Engineer: The target is an SMI1/KNR4 family protein from an unclassified Streptomyces.

Target sequence: MSSISRLKLVLPPPTAGGDFIDGEEVWGPGDTERPHDYKSFVAIYGGGEIDEYVAVLKPPVPGSPYGDLSLDCDHFIPHEEQVDLAAKSPGGVAPRLILFASTASGDGVYWLACGEAEEWRVVVWRRQSAYGESRWIFFDGGMIDFILSVLEGDSEPFSMVGLGEGPHEFTSWRDL

Starting minibinder: MIVRVDAFKTPRGGVRLELFAGSDNVGGPVDLPADPSDDEIREAAAELAAEHPDATDYVLELIF

Backbone model:
């Protein structure tokens, strides 16, 4: 069973479907490739919120006023955190980060944009973490696998808030 | 002590404030809807910091 089919079992999509994306240039011309699992998520769910906590960003779409990729998601990461990311990265050089989700606690969820888009892994920068703990949480998988891990309780990048046991709900920004 | 107020944007265009003593969240959240002004953010930050009994001053960190 594909990851997106598994996701639909635990996170029901909107009855009306996801967002229509008109044109490839809206994903960004210089880095227009995005993983197929993300494009599938946008097509099936659209931009919106999981359990009113995790917001999945999308390109500009009529009737969906929030969470635009290149707009209003200005996420500042302090210099010392960038140095820490580099120290934790292969070869001591941080990959380019591409924001695709955020939380109501101000956490950022990024692709580590190295290599082909289908191979991009996920990292979370937690705006808050316990004393002595790193604010960077790496996940060895793609976006849909990351979301499944969070919904199934295997990942703790958001453990301070917790999504809890199901059932989980997706709220499309088109339905607000 | 000197506490920190973080102010960060939410995906719906609001600003959320949270109060920290070091890495410990000790107050908030406070939500400001609809693109608040700088003065509104600063006033809310001062009010949030004043709720902490051990705070003698605060710093505001704008994360946007």
């Amino acid at each position: 069973m594909s990851s997106i089919s598994r996701l639909k079992l635990v996170l029901p999509p909107p009855t009306a479907g996801g967002d229509f994306i008109d044109g490839e240039e809206v994903w960004g011309p210089g880095d227009t490739e995005r993983p197929h699992d993300y494009k599938s998520f946008v097509a099936i769910y659209g931009g919106g919120e999981i359990d009113e906590y995790v917001a999945v960003l999308k390109p500009p779409v009529p009737g969906s006023p929030y969470g635009d990729l290149s707009l209003d998601c200005d996420h500042f990461i302090p210099h010392e955190e960038q140095v820490d990311l580099a120290a934790k990265s292969p070869g001591g050089v941080a990959p380019r980060l591409i924001l695709f989700a955020s939380t109501a606690s101000g956490d950022g969820v990024y692709w580590l944009a190295c290599g082909e888009a289908e191979e991009w892994r996920v990292v979370v920068w937690r705006r808050q973490s316990a004393y002595g703990e790193s604010r960077w949480i790496f996940f060895d998988g793609g976006m849909i696998d990351f979301i499944l891990s969070v919904l199934e309780g295997d990942s703790e990048p958001f453990s301070m808030v917790g999504l809890g046991e199901g059932p989980h709900e997706f709220t499309s920004w088109r339905d607000l | 002590m000197i506490v920190r107020v973080d102010a960060f944007k939410t995906p719906r265009g609001g600003v959320r404030l949270e109060l920290f003593a070091g890495s410990d969240n000790v107050g908030g959240p406070v939500d400001l809807p609809a693109d608040p002004s700088d003065d509104e953010i600063r006033e809310a930050a001062a009010e949030l910091a004043a709720e902490h009994p051990d705070a003698t001053d605060y710093v505001l960190e704008l994360i946007f």

Analyst: All structures and binding outcomes here are computed predictions, not measurements.

Engineer: Does the first trial, with binder mutations Phe8Leu, Arg16Met and Ile63Tyr, undermine the starting design?

Analyst: No, it is predicted to keep pace, and the start remains the parent, the design we build on. In the parent, Phe8 on the first strand rests against the target's Ser105, Gly106 and Arg127. Arg16 on the second strand grazes target Ala104, and loop residue Ile63 leans on target Arg127. The variant has no reliable modelled placement, so contacts cannot explain the tie.

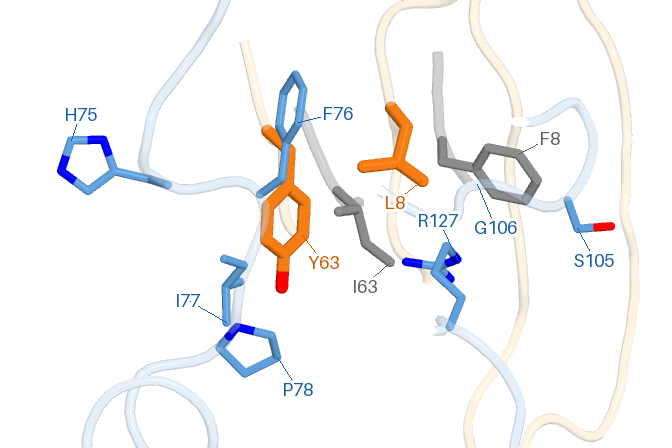
Phe8Leu and Ile63Tyr near target Phe76, Pro78, Ser105, Gly106 and Arg127, with old side chains gray, new ones orange and target residues blue. In every panel, a dashed line is a polar contact in that particular model; a bond that most other predictions lack is treated as absent in the text.

Engineer: Does a variant with Asp6Thr, Phe8Ile and Ser23Ile gain or lose affinity?

Analyst: It loses predicted affinity, so the parent stays. Asp6, on the first strand, forms a salt bridge with target Arg127 that neutral threonine cannot make, and isoleucine lacks Phe8's flat ring. Loop residue Ser23 has no lasting contact to lose. The missing charge or ring could be responsible, but the mutations come together and the new arrangement is uncertain.

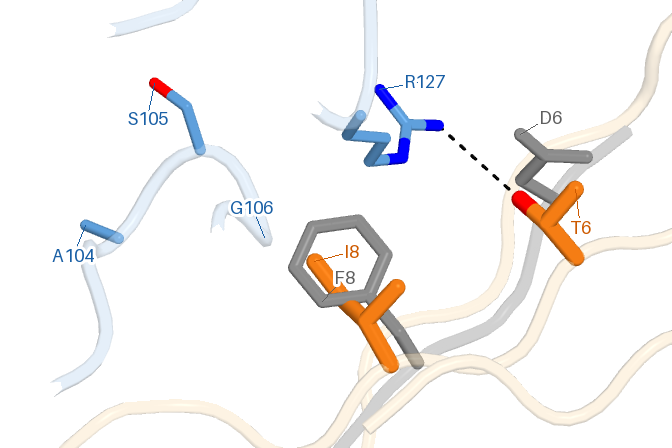
Phe8Ile and Asp6Thr beside target Ala104, Ser105, Gly106 and Arg127.

Engineer: How does binding shift, if at all, with Arg12Trp, Arg16Met and Ile63Glu?

Analyst: Predicted binding hardly shifts, and the parent is kept. Its loop residue Arg12 pairs with target Glu49 and lies against Tyr66 and Leu176. The variant sits differently: Trp12 meets target His75 and Trp125, Met16 rests on target Arg127, and Glu63 gives up isoleucine's Arg127 contact for a salt bridge to target Arg135. These new contacts may offset the lost ones.

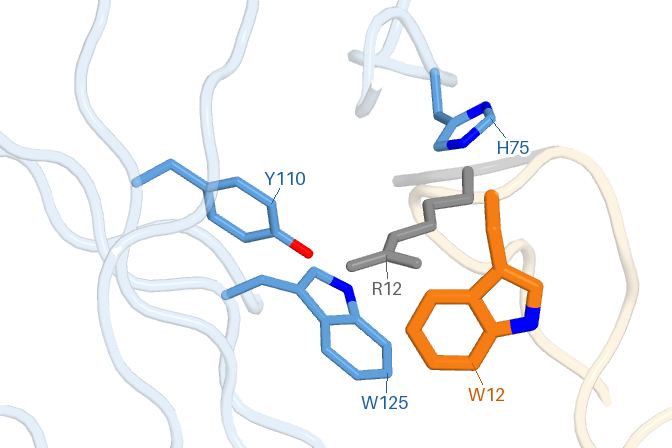
Arg12Trp near target His75, Tyr110 and Trp125, with the old binder laid onto the new pose.

Engineer: Choose one label for Thr10Leu: beneficial, detrimental or neutral.

Analyst: Neutral in the predictions, so it is not adopted. Thr10, on the first strand, has no consistent partner, and the larger leucine only brushes target Ala104. A salt bridge appears between binder Glu61 and target Arg135, without evident benefit.

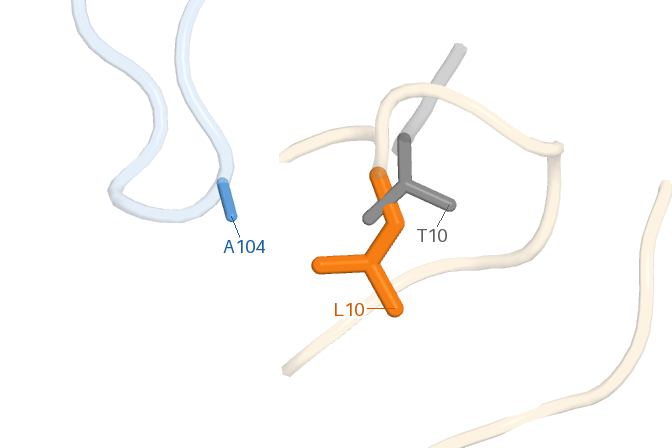
Thr10Leu beside target Ala104.

Engineer: Would Arg12Trp alone compromise the binder's hold?

Analyst: Yes, the hold is predicted to weaken, and the parent stays. Tryptophan offers a broad surface but no positive charge for target Glu49, and the variant finds no dependable position. This suggests that Arg16Met, Ile63Glu or both compensate for it in the earlier combination.

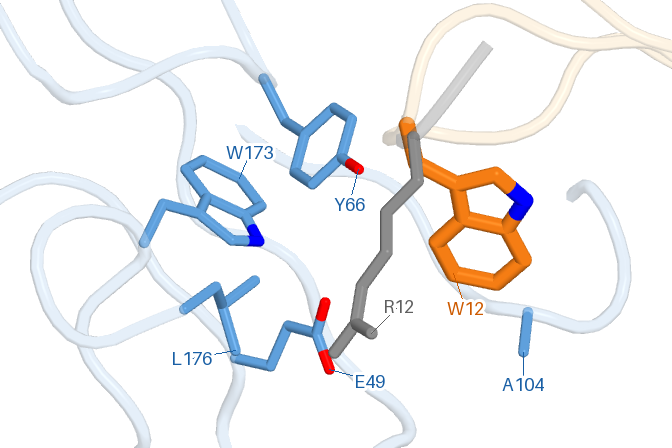
Arg12Trp among target Glu49, Tyr66, Trp173 and Leu176.

Engineer: Do Asp6Glu, Arg12Gln and Phe64Tyr undermine what the parent does well?

Analyst: Yes, computed binding is worse, so they are dropped. Glutamate keeps Asp6's charge for target Arg127 but lengthens the side chain, glutamine removes the charge facing target Glu49, and the original Phe64, at the chain's end, only skims target Asp74. Losing Arg12 is a plausible cause, though it is not isolated here and the variant's contacts are unresolved.

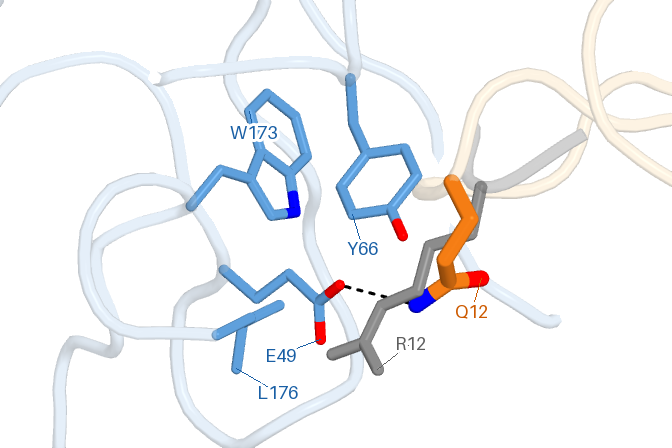
Arg12Gln with target Glu49, Tyr66, Trp173 and Leu176.

Engineer: Does Phe20Leu gain or lose affinity relative to the parent?

Analyst: It gains a great deal of predicted affinity and becomes the parent. Both side chains lie against target Gln128 from the second strand. Elsewhere, binder Asp6 now nestles against target Arg127, while binder Arg4 approaches target Arg135, normally an unfavorable meeting of like charges. The smaller leucine may let the strands settle closer, but the contacts only partly explain so large a gain.

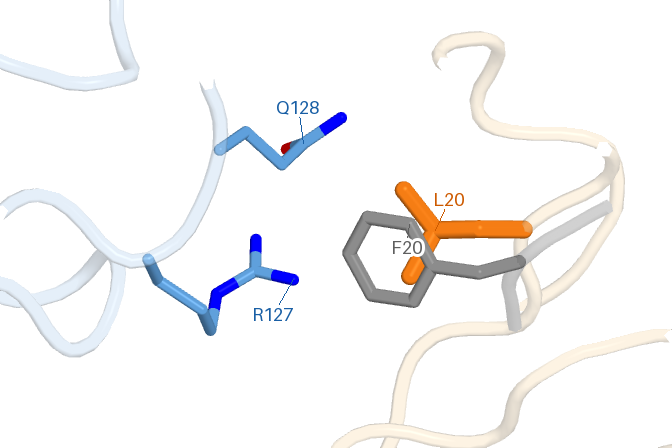
Phe20Leu beside target Arg127 and Gln128.

Engineer: How does binding shift with Phe8Val?

Analyst: Sharply downward in the predictions, so Phe8 stays. Its ring covers target Ser105, Gly106 and Arg127, whereas the valine variant cannot be placed reliably. Glycine leaves the backbone accessible to a flat ring, and short, branched valine probably cannot reach across that patch. The longer leucine is tolerated in the first trial, though in different company.

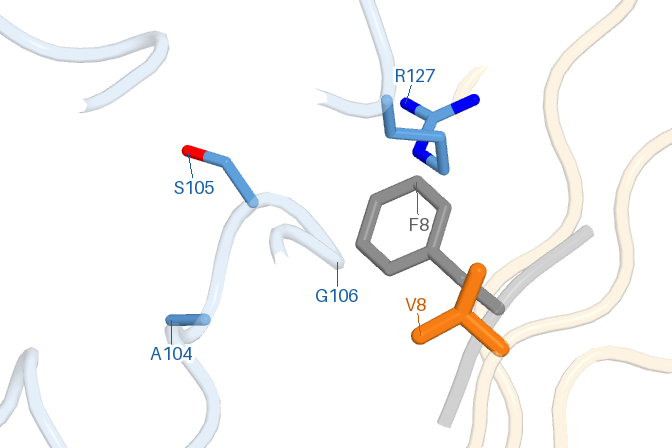
Phe8Val facing target Ala104, Ser105, Gly106 and Arg127.

Engineer: Is Ile63Tyr on its own beneficial, detrimental or neutral?

Analyst: Beneficial, as modelled, and it joins Leu20 in the parent. Isoleucine in this loop touches target Trp125 and Arg127; tyrosine keeps those contacts and extends to Pro78. Aromatic rings sit well against proline, which may explain the gain. Binder Ser23 also picks up target Tyr131, while binder Pro11 loses touch with target Glu49.

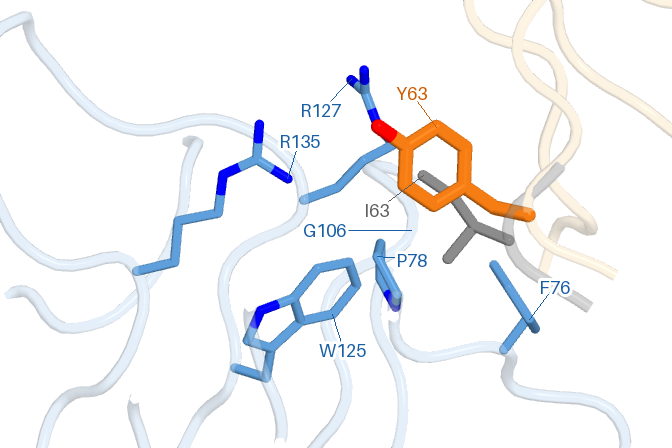
Ile63Tyr among target Phe76, Pro78, Trp125, Arg127 and Arg135.

Engineer: Would Leu20Asn compromise the hold?

Analyst: Unlikely; the predicted hold is about the same, and Leu20 is retained. Polar asparagine only grazes target Arg127 and Gln128, where leucine rests on Gln128. Binder Asp6 and Ser23 lose their packing against target Arg127 and Tyr131, respectively, but binder Arg4 is also no longer close to target Arg135. Less repulsion may balance less packing.

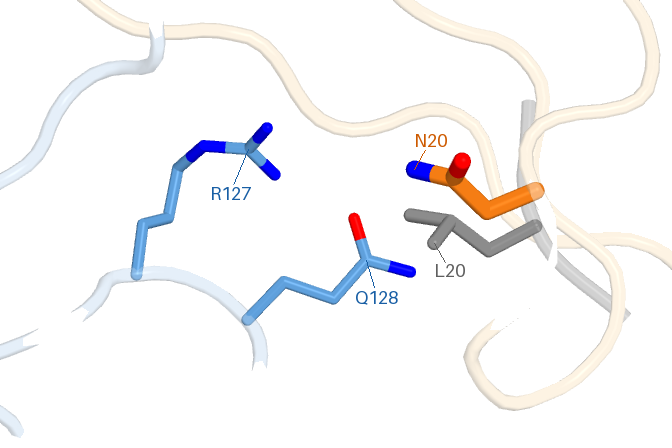
Leu20Asn beside target Arg127 and Gln128.

Engineer: Do Lys9Thr, Leu20Ile and Asn25Gln undermine the parent?

Analyst: No, predicted binding keeps pace, and the parent is unchanged. Threonine on the first strand gives up Lys9's salt bridge to target Asp74. Isoleucine meets target Gln128 as leucine does, and position 25, on the third strand, brushes Gln128 either way. That salt bridge seems dispensable, unless the other mutations mask its loss.

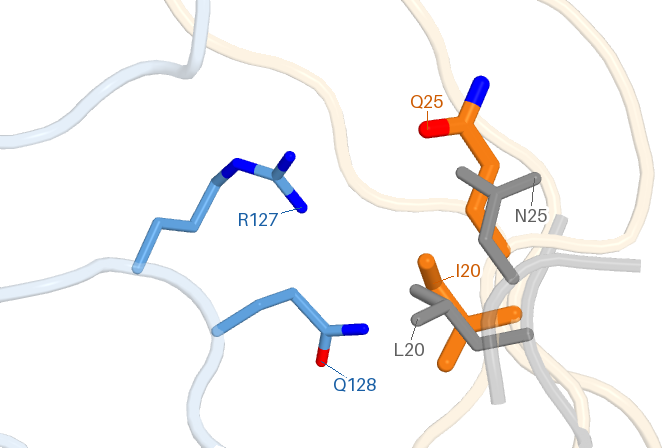
Leu20Ile and Asn25Gln near target Arg127 and Gln128.

Engineer: Is affinity gained or lost with Phe8Arg, Asn25Leu and Tyr63Leu?

Analyst: Predicted affinity falls steeply, so none is kept. The binder loses the rings of Phe8 and Tyr63, which both lie against target Arg127, while Asn25 has only a light touch on target Gln128 at stake. Arginine at position 8 might also repel Arg127. With no trustworthy placement for the variant, the individual effects remain unclear.

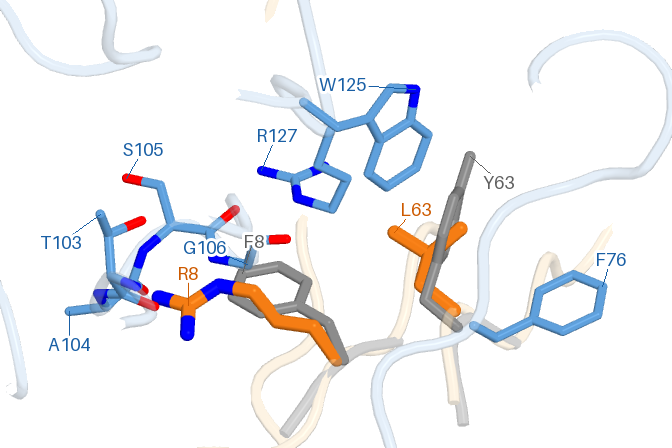
Phe8Arg and Tyr63Leu near target Phe76, Ser105, Gly106, Trp125 and Arg127, with the variant laid onto the parent's pose.

Engineer: How does binding shift, if at all, with Arg12Ala?

Analyst: Computed binding shifts far downward, and Arg12 stays. Alanine has neither the charge to pair with target Glu49 nor arginine's reach toward Tyr66 and Leu176, and no convincing bound arrangement emerges. Since bulky tryptophan alone also does worse, this loop position probably needs charge as well as length.

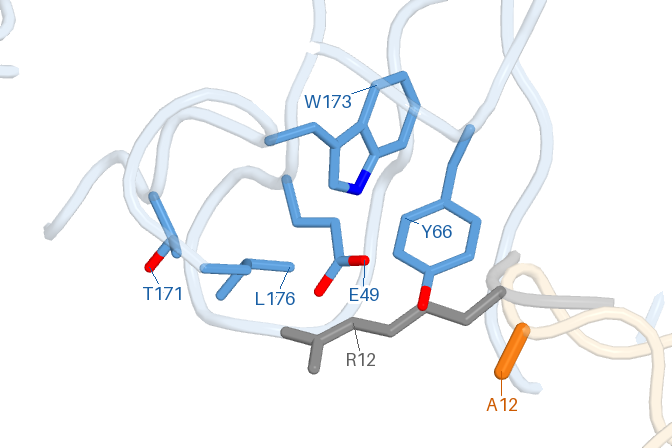
Arg12Ala near target Glu49, Tyr66, Trp173 and Leu176, with the variant superimposed on the parent's pose.

Engineer: Choose one label for Ser23Asp, Gly27Ala and Ala34Pro together: beneficial, detrimental or neutral.

Analyst: Beneficial by prediction, and all three enter the parent. Like serine, Asp23 hydrogen-bonds through its backbone to target Gln128 and rests on target Tyr131, but it adds a hydrogen bond to Tyr131's backbone. Aspartate is a good acceptor for backbone amides, so that bond may contribute. Binder positions 27, on the third strand, and 34, in a loop, have no persistent target contact before or after. Alanine and proline could stiffen the fold, so the credit cannot go to Asp23 alone.

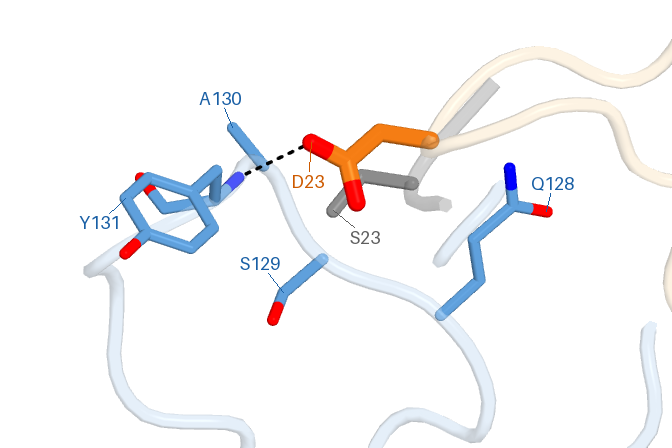
Ser23Asp beside target Gln128, Ser129, Ala130 and Tyr131.

Engineer: Would Val30Ala compromise the hold?

Analyst: Yes, the expected hold is weaker, and the parent stands. Neither valine nor alanine at this fourth-strand position keeps contact with the target, so the interface offers no explanation. Valine generally suits strands better, and alanine may support this parent's fold less well.

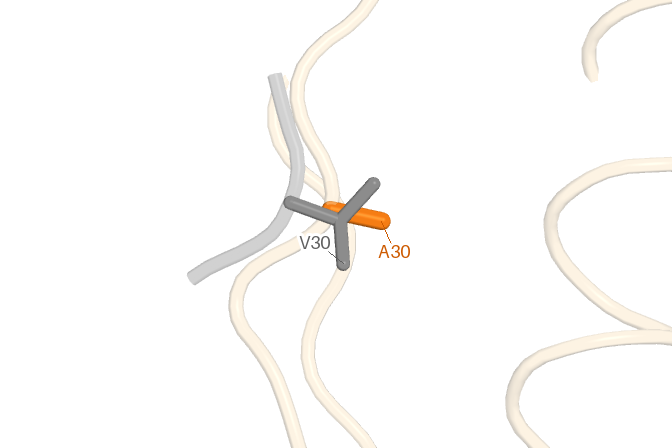
Val30Ala, with no target residue near enough to draw.

Engineer: Does Val30Ala combined with Ile41Val and His52Tyr undermine the parent?

Analyst: No, it is predicted to build on it, and this variant becomes the parent. Binder position 30, position 41 in the helix and position 52 in a loop all lack a regular target partner, before and after, yet binder Tyr63 gains contact with target Phe76. Because Val30Ala alone does worse, Ile41Val, His52Tyr or both must outweigh or alter its effect, perhaps by adjusting the binder's internal packing.

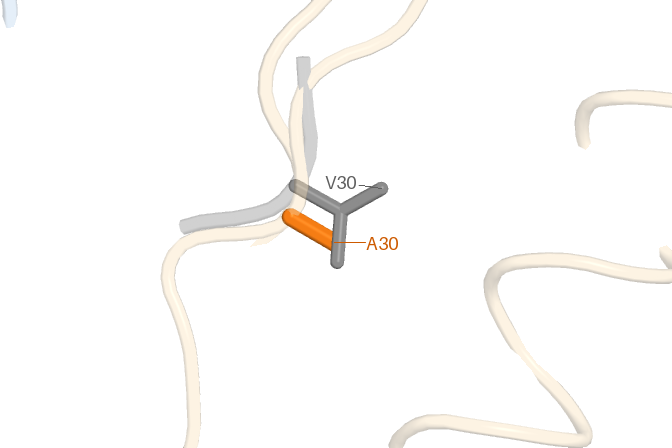
Val30Ala in the combined variant, with no target residue within drawing range.

Engineer: Which design is best overall?

Analyst: That one, carrying Phe20Leu, Ser23Asp, Gly27Ala, Val30Ala, Ala34Pro, Ile41Val, His52Tyr and Ile63Tyr. It is predicted to bind far better than the start, and its interface is modelled with confidence.

Final sequence: MIVRVDAFKTPRGGVRLELLAGDDNVAGPADLPPDPSDDEVREAAAELAAEYPDATDYVLELYF

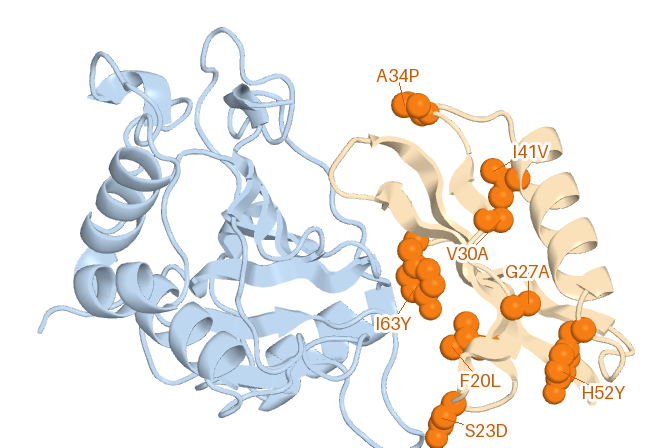
The whole final complex, with the target pale blue, the binder pale orange and side chains that differ from the start as orange spheres.

Engineer: What does this target want from a binder?

Analyst: The predictions favor surrounding target Arg127 with acids and aromatic rings. Binder Asp6 and Glu18 supply salt bridges to it, Phe8 spans it along with target Ser105 and Gly106, and Tyr63 meets it along with target Phe76, Pro78 and Trp125 while hydrogen-bonding to Arg135. They also favor a long, positive side chain at binder position 12, where arginine pairs with target Glu49 and rests on Tyr66.

Opposite target Gln128, binder position 20 does much better with leucine than phenylalanine. Asparagine, and isoleucine in combination, keep pace with leucine, so size may matter more than hydrophobicity. Aspartate at binder position 23 fits the backbone of target Tyr131, though its benefit is not isolated.

The predictions argue against shrinking Phe8 to valine, replacing Arg12 on its own, or stripping the rings from positions 8 and 63 together. Mutations away from the interface are best judged in context, since Val30Ala lowers predicted binding alone yet belongs to the best design.